A proline, the second of a back-to-back pair in a surface loop, marks the site we are looking at on a bacterial (2Fe-2S)-binding protein. Our binder is a helical miniprotein of 81 residues.

Here is the target: MAKEKTWVATVAEIPPGRLHYVDIDGLPIALANVAGTIYAFGDSCRHEGGPLSAGVLIEDTVTCPWHGWTYSVRTGKAIVPPIGIRIPVYEVSVEEEDVFVVVDWPDG

And here is the starting binder: MSEEEIARRWRRILRQLVEENSSEAGEEVLRRLDESDPSLSLSGINQIFVDLLLEATSDENREEYISLRKAFIDFIEEEFD

The predicted pose of the binder on its target:
């Protein structure tokens, strides 16, 4: 596993309560600003692949725009419906006004 | 407990909450649920909250929708954890 830190946005581009899409070398990632804390998670809904970044952020939950599946942005756990699945979550590093996401790439 | 049973229990809890502390927002949530299919899934119920939050024009209603939705989420998590 090779960790790679990638610049994705400025803090100003993701105001509180907002979602932001980024593609990191083919990996679609959503960012969410929850009361000043930025979270990163996989953008593809586990139901039918709907774009979570195009959905709705309500507090620390994101709801897919297609069929309403809802995930914790903190843990990636599907909350509605509560069926024991997760979306991937990624480490976020904020350095001054810059937002970075850390991706663990497989070494082979 | 099945998603359908959890959804039915939540509908009863919500009606009691709104009857005990009537509000424009609570009554609108109940109206949307009463108009919906009785077998509406948990994600369908969540979508009602999402739709109402997007439609809301007052901070008071928006805050009440958020509060009622939080109670819904908490109820689901308690029933599955």
């Amino acid at each position: 596993m090779a960790k790679e830190k990638t610049w994705v946005a400025t803090v100003a581009e993701i105001p509180p309560g907002r979602l932001h899409y980024v593609d990191i070398d083919g990996l679609p990632i959503a960012l969410a600003n929850v009361a000043g804390t930025i979270y990163a998670f996989g953008d593809s809904c586990r139901h039918e692949g709907g774009p979570l970044s195009a959905g709705v952020l309500i507090e620390d939950t994101v709801t897919c725009p297609w069929h309403g599946w809802t995930y914790s942005v903190r843990t990636g756990k599907a909350i509605v419906p509560p069926i024991g699945i997760r979306i991937p979550v990624y480490e976020v590093s904020v350095e001054e006004e810059d937002v970075f996401v850390v991706v663990d790439w497989p070494d082979g | 407990m099945s998603e359908e049973e959890i959804a039915r229990r939540w509908r009863r809890i919500l009606r009691q909450l709104v009857e005990e502390n009537s509000s424009e927002a609570g009554e609108e949530v109940l109206r949307r649920l009463d108009e919906s299919d009785p077998s509406l899934s948990l994600s369908g119920i969540n979508q009602i909250f999402v739709d109402l939050l997007l439609e809301a024009t007052s901070d008071e209603n928006r805050e009440e929708y958020i509060s009622l939705r939080k109670a819904f989420i908490d109820f689901i998590e308690e029933e599955f954890d």

That proline is the target's P82, and the binder surrounds it with L42, I76 and F80. Nearby, target strands present V56, I58 and a cluster of threonines. The binder's V50 and L53 cover the hydrophobic part, its N46 hydrogen-bonds to T63 and T70, and its R69 to T61.

Every structure and outcome here is computed rather than measured, so any effect on binding may be mistaken. We compare each design with the parent, meaning the best binder so far.

## Design 1: E77M

We begin in the binder's helix 4 with E77M, which underperforms the parent in silico. The glutamate only grazes the target's I79, and with methionine the complex cannot be modelled reliably. So faint a contact does not explain the loss.

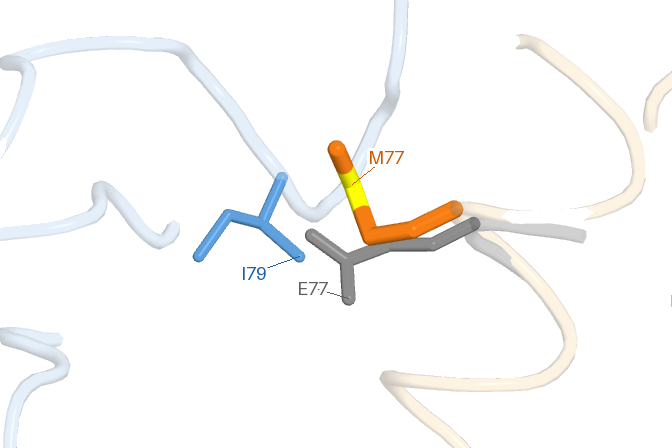
E77M beside the target's I79, with the old side chain gray, the new one orange and target residues blue. Dashes in these pictures mark polar contacts in a single prediction; the description keeps to bonds found in a majority of the models.

## Design 2: S43D and R69E

Pairing S43D in helix 3 with R69E in helix 4 leaves us about level with the parent in silico. Where serine skims the target's H67, G68 and V80, aspartate hydrogen-bonds to W69 and rests against P81. The new glutamate stays on the target's I58 but trades T61 for T63 as its hydrogen-bond partner.

Elsewhere, the binder's N46 and Q47 gain bonds to the target backbone, while N46 lets go of T63, and L53 and I66 lose their contacts. Gains and losses may cancel, and we keep the parent.

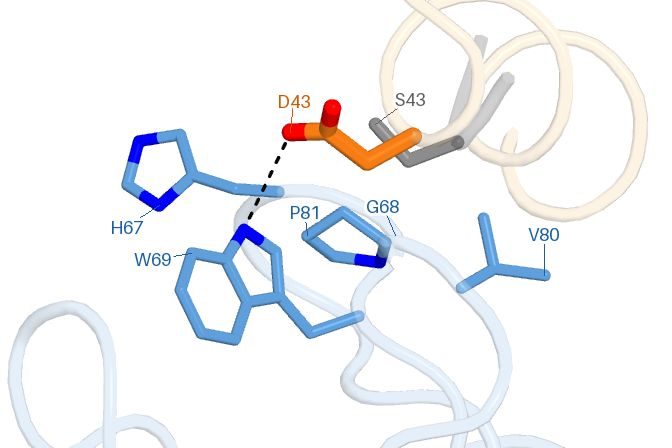
S43D with the target's H67, G68, W69, V80 and P81.

## Design 3: I73L

Moving a methyl group in helix 4, with I73L, gives a design that outperforms the parent in silico. Both side chains lie against the target's I79, so the contacts offer no explanation. Leucine generally suits a helix better than isoleucine does, which may help. We carry L73 forward.

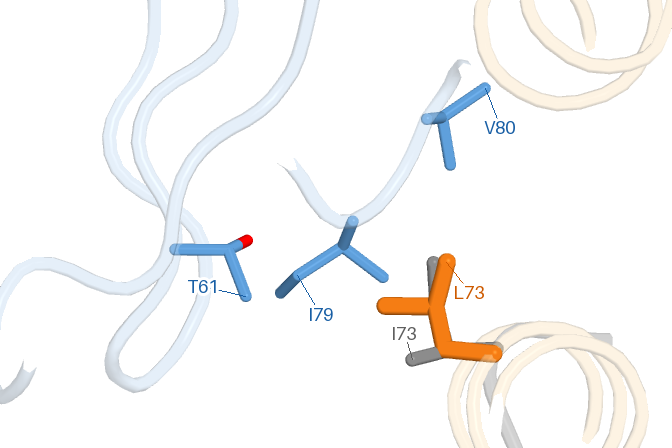
I73L near the target's T61, I79 and V80.

## Design 4: S43Y and D81E

With S43Y in helix 3 and D81E at the binder's tail, the design underperforms in silico. Tyrosine spreads over the target's W69, V80 and P81, and glutamate preserves the aspartate's salt bridge to the target's K77. However, the binder's L42 leaves P82. The ring may be crowding its neighbour, though we cannot separate the two substitutions.

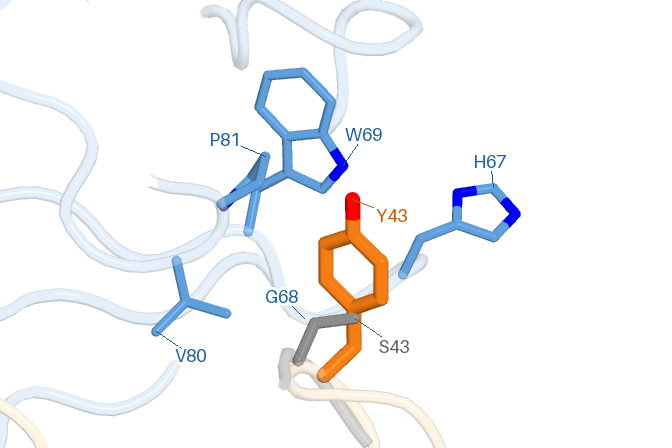
S43Y against the target's W69, V80 and P81.

## Design 5: K70R

K70R, in helix 4, outperforms the parent in silico. The lysine has no lasting partner on the target, whereas arginine forms a salt bridge with E59. The charge is the same, so the likely advantage is arginine's reach and its broad guanidinium group, which pairs well with a carboxylate. The binder's E77 also settles against I79. R70 joins the parent.

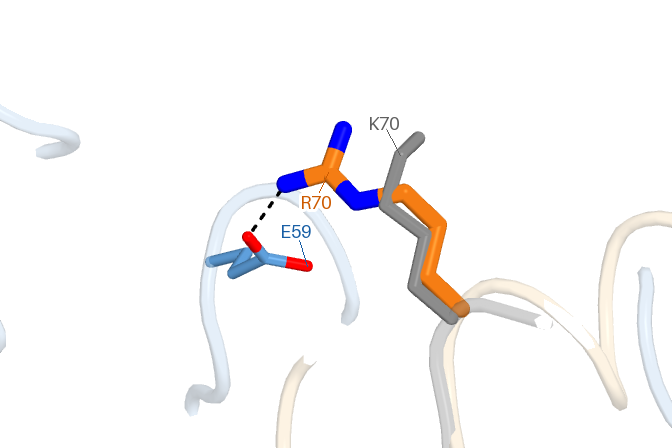
K70R and the target's E59.

## Design 6: N46Q and I76A

Next come N46Q in helix 3 and I76A in helix 4, and together they underperform in silico. Glutamine keeps the asparagine's hydrogen bond to the target's T63 but misses T70. Alanine scarcely reaches the target's P82, which isoleucine covers. Either the overlong amide or the shortened hydrophobic side chain could be responsible.

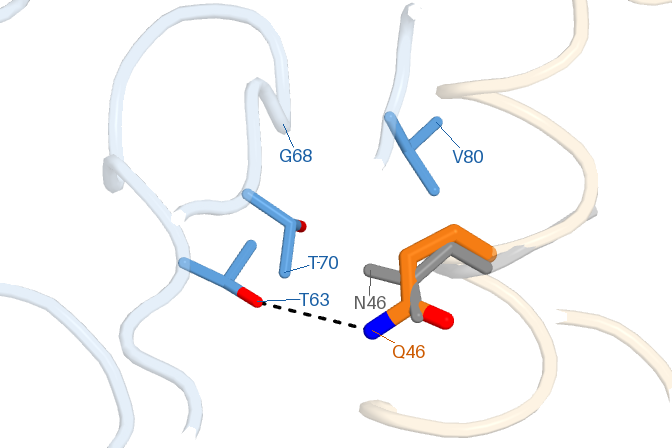
N46Q among the target's T63, G68, T70 and V80.

## Design 7: L42R and E77I

The combination of L42R in helix 3 and E77I in helix 4 underperforms by a wide margin in silico. In the parent, these positions meet the target's P82 and I79; now no dependable complex emerges. A charge is plausibly unwelcome against proline, but replacing E77 alone has already unsettled the model, so we cannot single out the arginine.

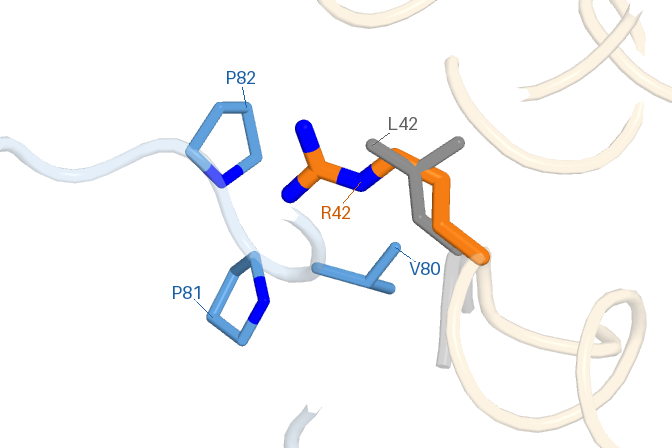
L42R by the target's V80, P81 and P82.

## Design 8: S43I and G44V

Two adjacent substitutions in helix 3, S43I and G44V, outperform the parent in silico. Isoleucine turns the serine's glancing contact into close packing with the target's G68, V80 and P81, and the binder's N46 now touches V80 too. Position 44 makes no consistent target contact as either glycine or valine.

A medium-sized hydrophobic group filling this nonpolar patch is the natural reading, although replacing a flexible glycine could also matter. Both substitutions go forward.

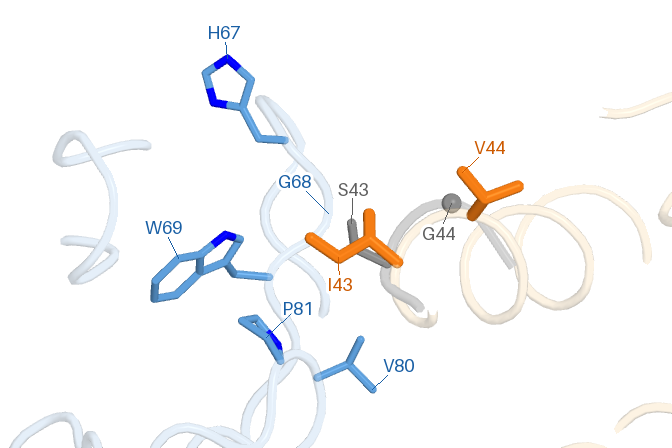
S43I and G44V, with the target's G68, V80 and P81.

## Design 9: V50P

Putting V50P into helix 3 makes the design underperform severely in silico. Valine spans the target's V56, I58 and T63, while proline holds only V56. The binder also loses the contact from L42 to P82 and the bond from N46 to T63. Proline cannot donate a backbone hydrogen bond, so it probably distorts the helix that carries them all.

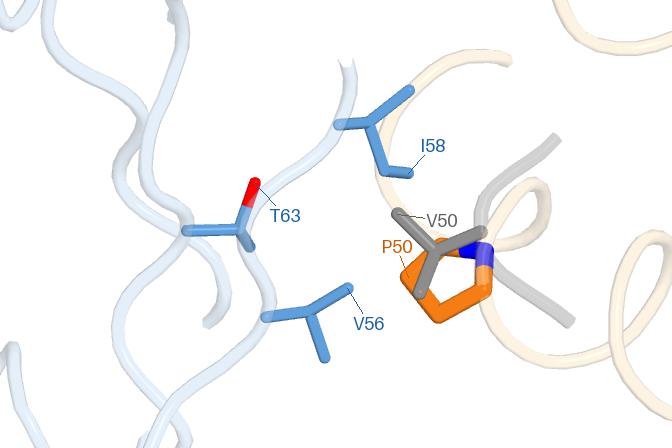
V50P facing the target's V56, I58 and T63.

## Design 10: V50I and E79N

Now we take V50I in helix 3 with E79N in helix 4, and the result underperforms in silico. Isoleucine meets the same target residues as valine, namely V56, I58 and T63. The binder's position 79 stays clear of the target before and after. These contacts leave the decline unexplained.

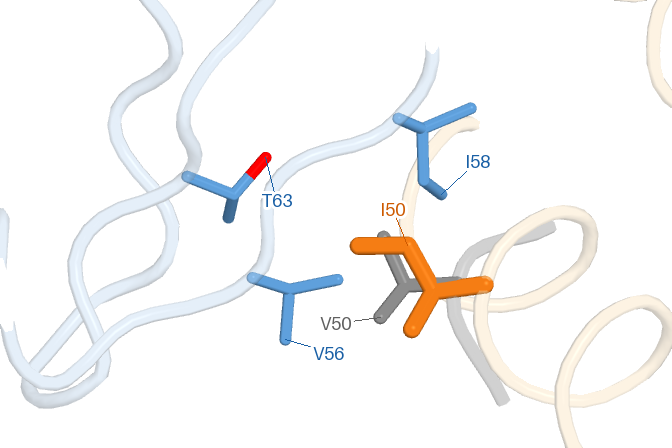
V50I over the target's V56, I58 and T63.

## Design 11: L42I

In silico, the helix 3 substitution L42I underperforms the parent. Leucine sits against the target's P82, and isoleucine extends that contact to V80 and P81, so touching more residues does not guarantee a better design. Branching close to the backbone may fit less comfortably here, but the contacts do not show why.

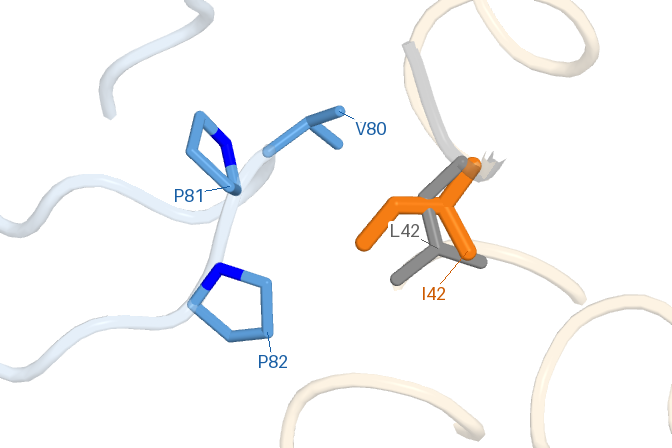
L42I alongside the target's V80, P81 and P82.

## Design 12: R69F

R69F, in helix 4, heavily underperforms in silico. Arginine does two jobs, lying along the target's I58 and hydrogen-bonding to T61, and phenylalanine can do only the first. The binder's N46 exchanges T63 for the backbone of G68, and its L54 picks up V56. We can infer that hydrophobic contact is a poor replacement for a polar tip beside these threonines.

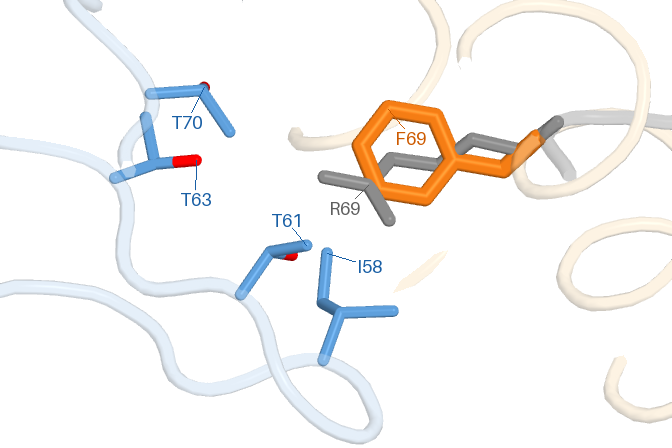
R69F near the target's I58, T61, T63 and T70.

## Design 13: L53M

Back in helix 3, L53M gives us a design that underperforms in silico. Leucine and methionine both lean on the target's I58, so no lost partner accounts for it. Perhaps the more flexible methionine pays a higher price for being held in place.

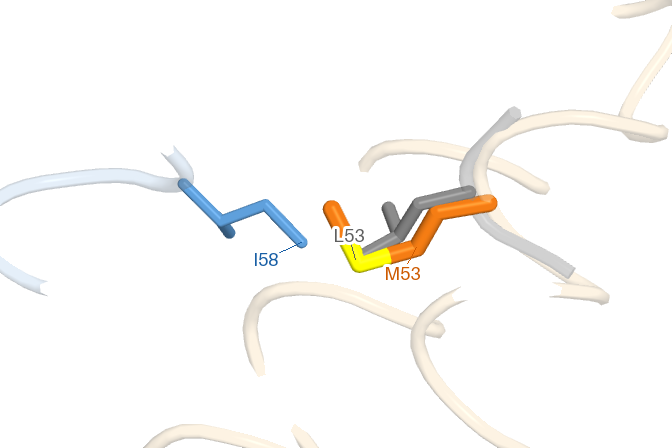
L53M next to the target's I58.

## Design 14: R69S

When we make R69S in helix 4, the design underperforms sharply in silico. Serine hardly reaches the target's I58 and loses the bond to T61, and the binder's V50 slips off I58 as well. New contacts from the binder's Q47, L54 and L73 do not compensate. Polarity without length appears to be insufficient.

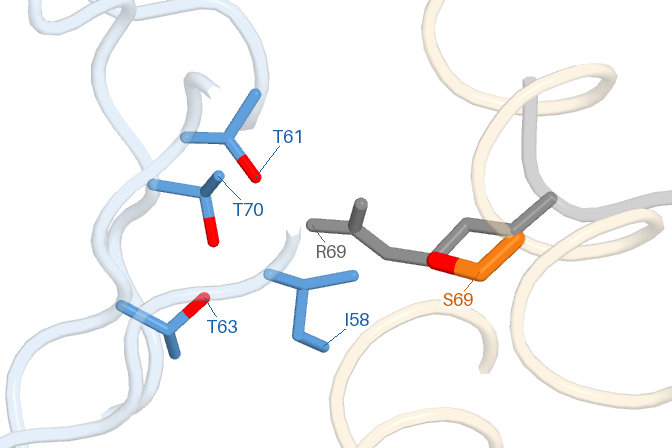
R69S with the target's I58, T61, T63 and T70.

## Design 15: I66Y and F80W

Here I66Y in helix 4 accompanies F80W in the binder's tail, and the pair underperforms in silico. Tyrosine keeps the isoleucine's contact with the target's E59 and adds I58. Tryptophan stays on the target's P82 but gives up I83, which phenylalanine reaches. The extra bulk may fit poorly at either position.

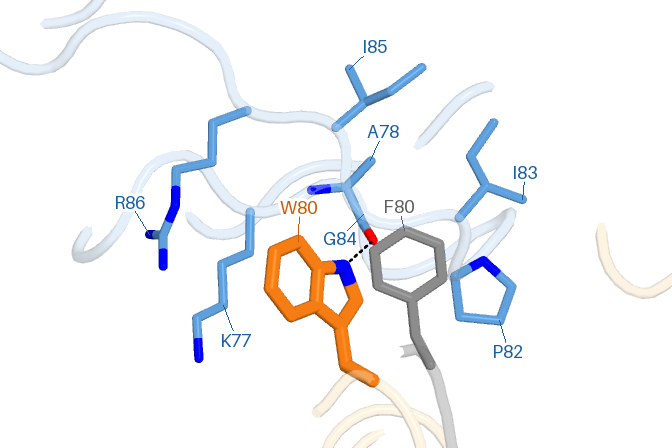
F80W near the target's P82, I83 and G84, with the old binder laid onto the new pose.

## Design 16: R69I and E77L

R69I and E77L, both in helix 4, drastically underperform in silico. The parent's arginine engages the target's I58 and T61, and its glutamate brushes I79, but this design finds no trustworthy binding arrangement. Isoleucine cannot supply the hydrogen bond, and E77 has been sensitive before, so both may contribute.

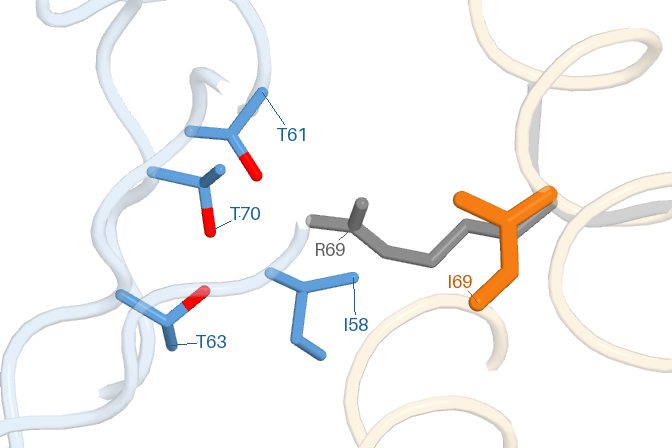
R69I by the target's I58, T61 and T63, with the variant laid onto the earlier design's pose.

## Design 17: V50I and F80Y

V50I returns in helix 3, this time with F80Y in the tail, and the design roughly matches the parent in silico. Isoleucine again preserves the valine's contacts. Tyrosine keeps the target's P82 but not I83, and the binder's N46 loses its bond to T63.

Neither loss seems decisive. Isoleucine can evidently be tolerated at position 50, which hints that E79N contributed to the earlier decline without proving it. The parent stays.

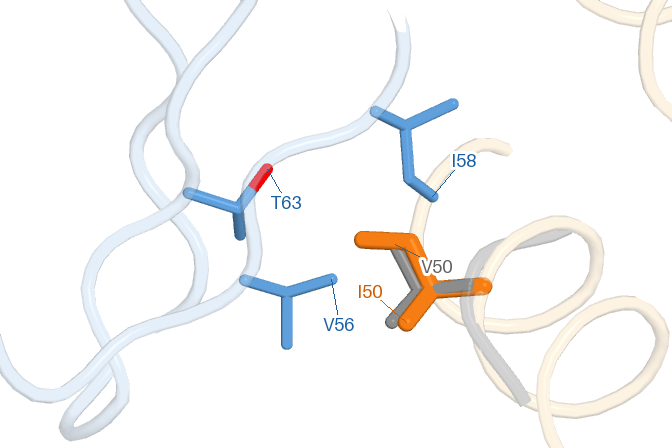
V50I beside the target's V56, I58 and T63.

## Design 18: R69Q

With R69Q in helix 4, the design underperforms in silico. Glutamine maintains contact with the target's I58 but makes no bond to T61. The binder's N46 releases T63, while its L54 gains V56.

The decline is smaller than with phenylalanine or serine, suggesting that length and polarity both count. That also fits the earlier glutamate, which bonded to a threonine and held level, albeit with S43D alongside.

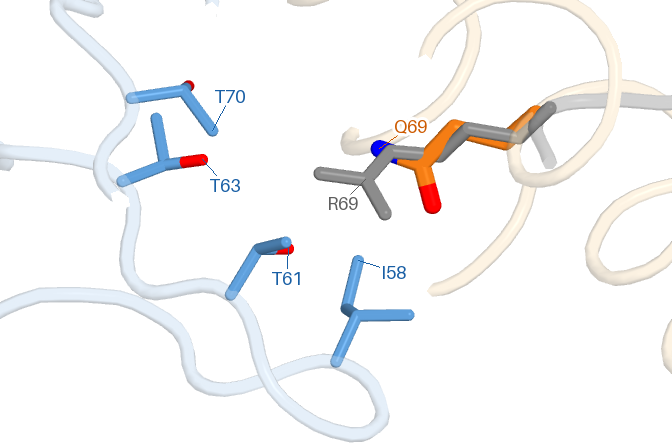
R69Q among the target's I58, T61, T63 and T70.

## What this target wants

The best binder overall is design 8, which carries S43I, G44V, K70R and I73L. It far outperforms the starting binder in silico, and its interface is predicted with confidence.

Here is its sequence: MSEEEIARRWRRILRQLVEENSSEAGEEVLRRLDESDPSLSLIVINQIFVDLLLEATSDENREEYISLRRAFLDFIEEEFD

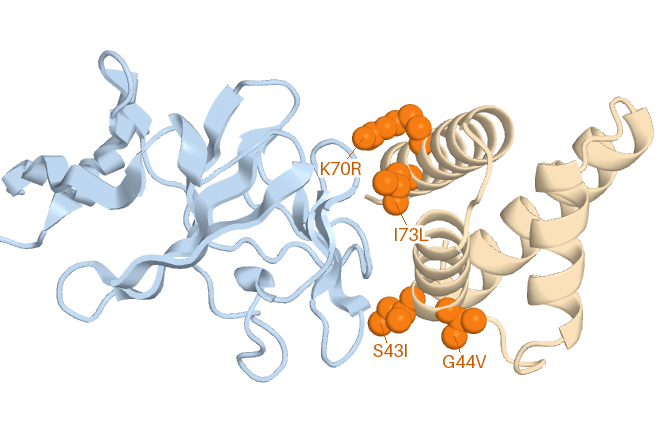
The final complex, with the target pale blue, the binder pale orange and side chains that differ from the start as orange spheres.

The predictions favor hydrophobic side chains of the right shape around the target's proline loop. The binder's L42, I76 and F80 enclose P82, with E3 from helix 1 also touching it, and L73 meets I79. The binder's I43 covers G68, V80 and P81, though it shares its credit with V44. Over the target's V56 and I58, the models favor valine or possibly isoleucine at binder position 50, and leucine at 53.

The target's polar residues call for partners of suitable reach. The predictions favor asparagine at binder position 46 for T63 and T70, and arginine at 69 to lie along I58 and bond to T61. Another arginine at 70 pairs with the target's E59, which the binder's I66 also contacts.

They disfavor proline in helix 3 at position 50, short or purely hydrophobic side chains at 69, and hydrophobic replacements for the binder's E77. Even close relatives, such as isoleucine at 42 or methionine at 53, fare worse in the models, so a retained contact is no assurance of a good fit.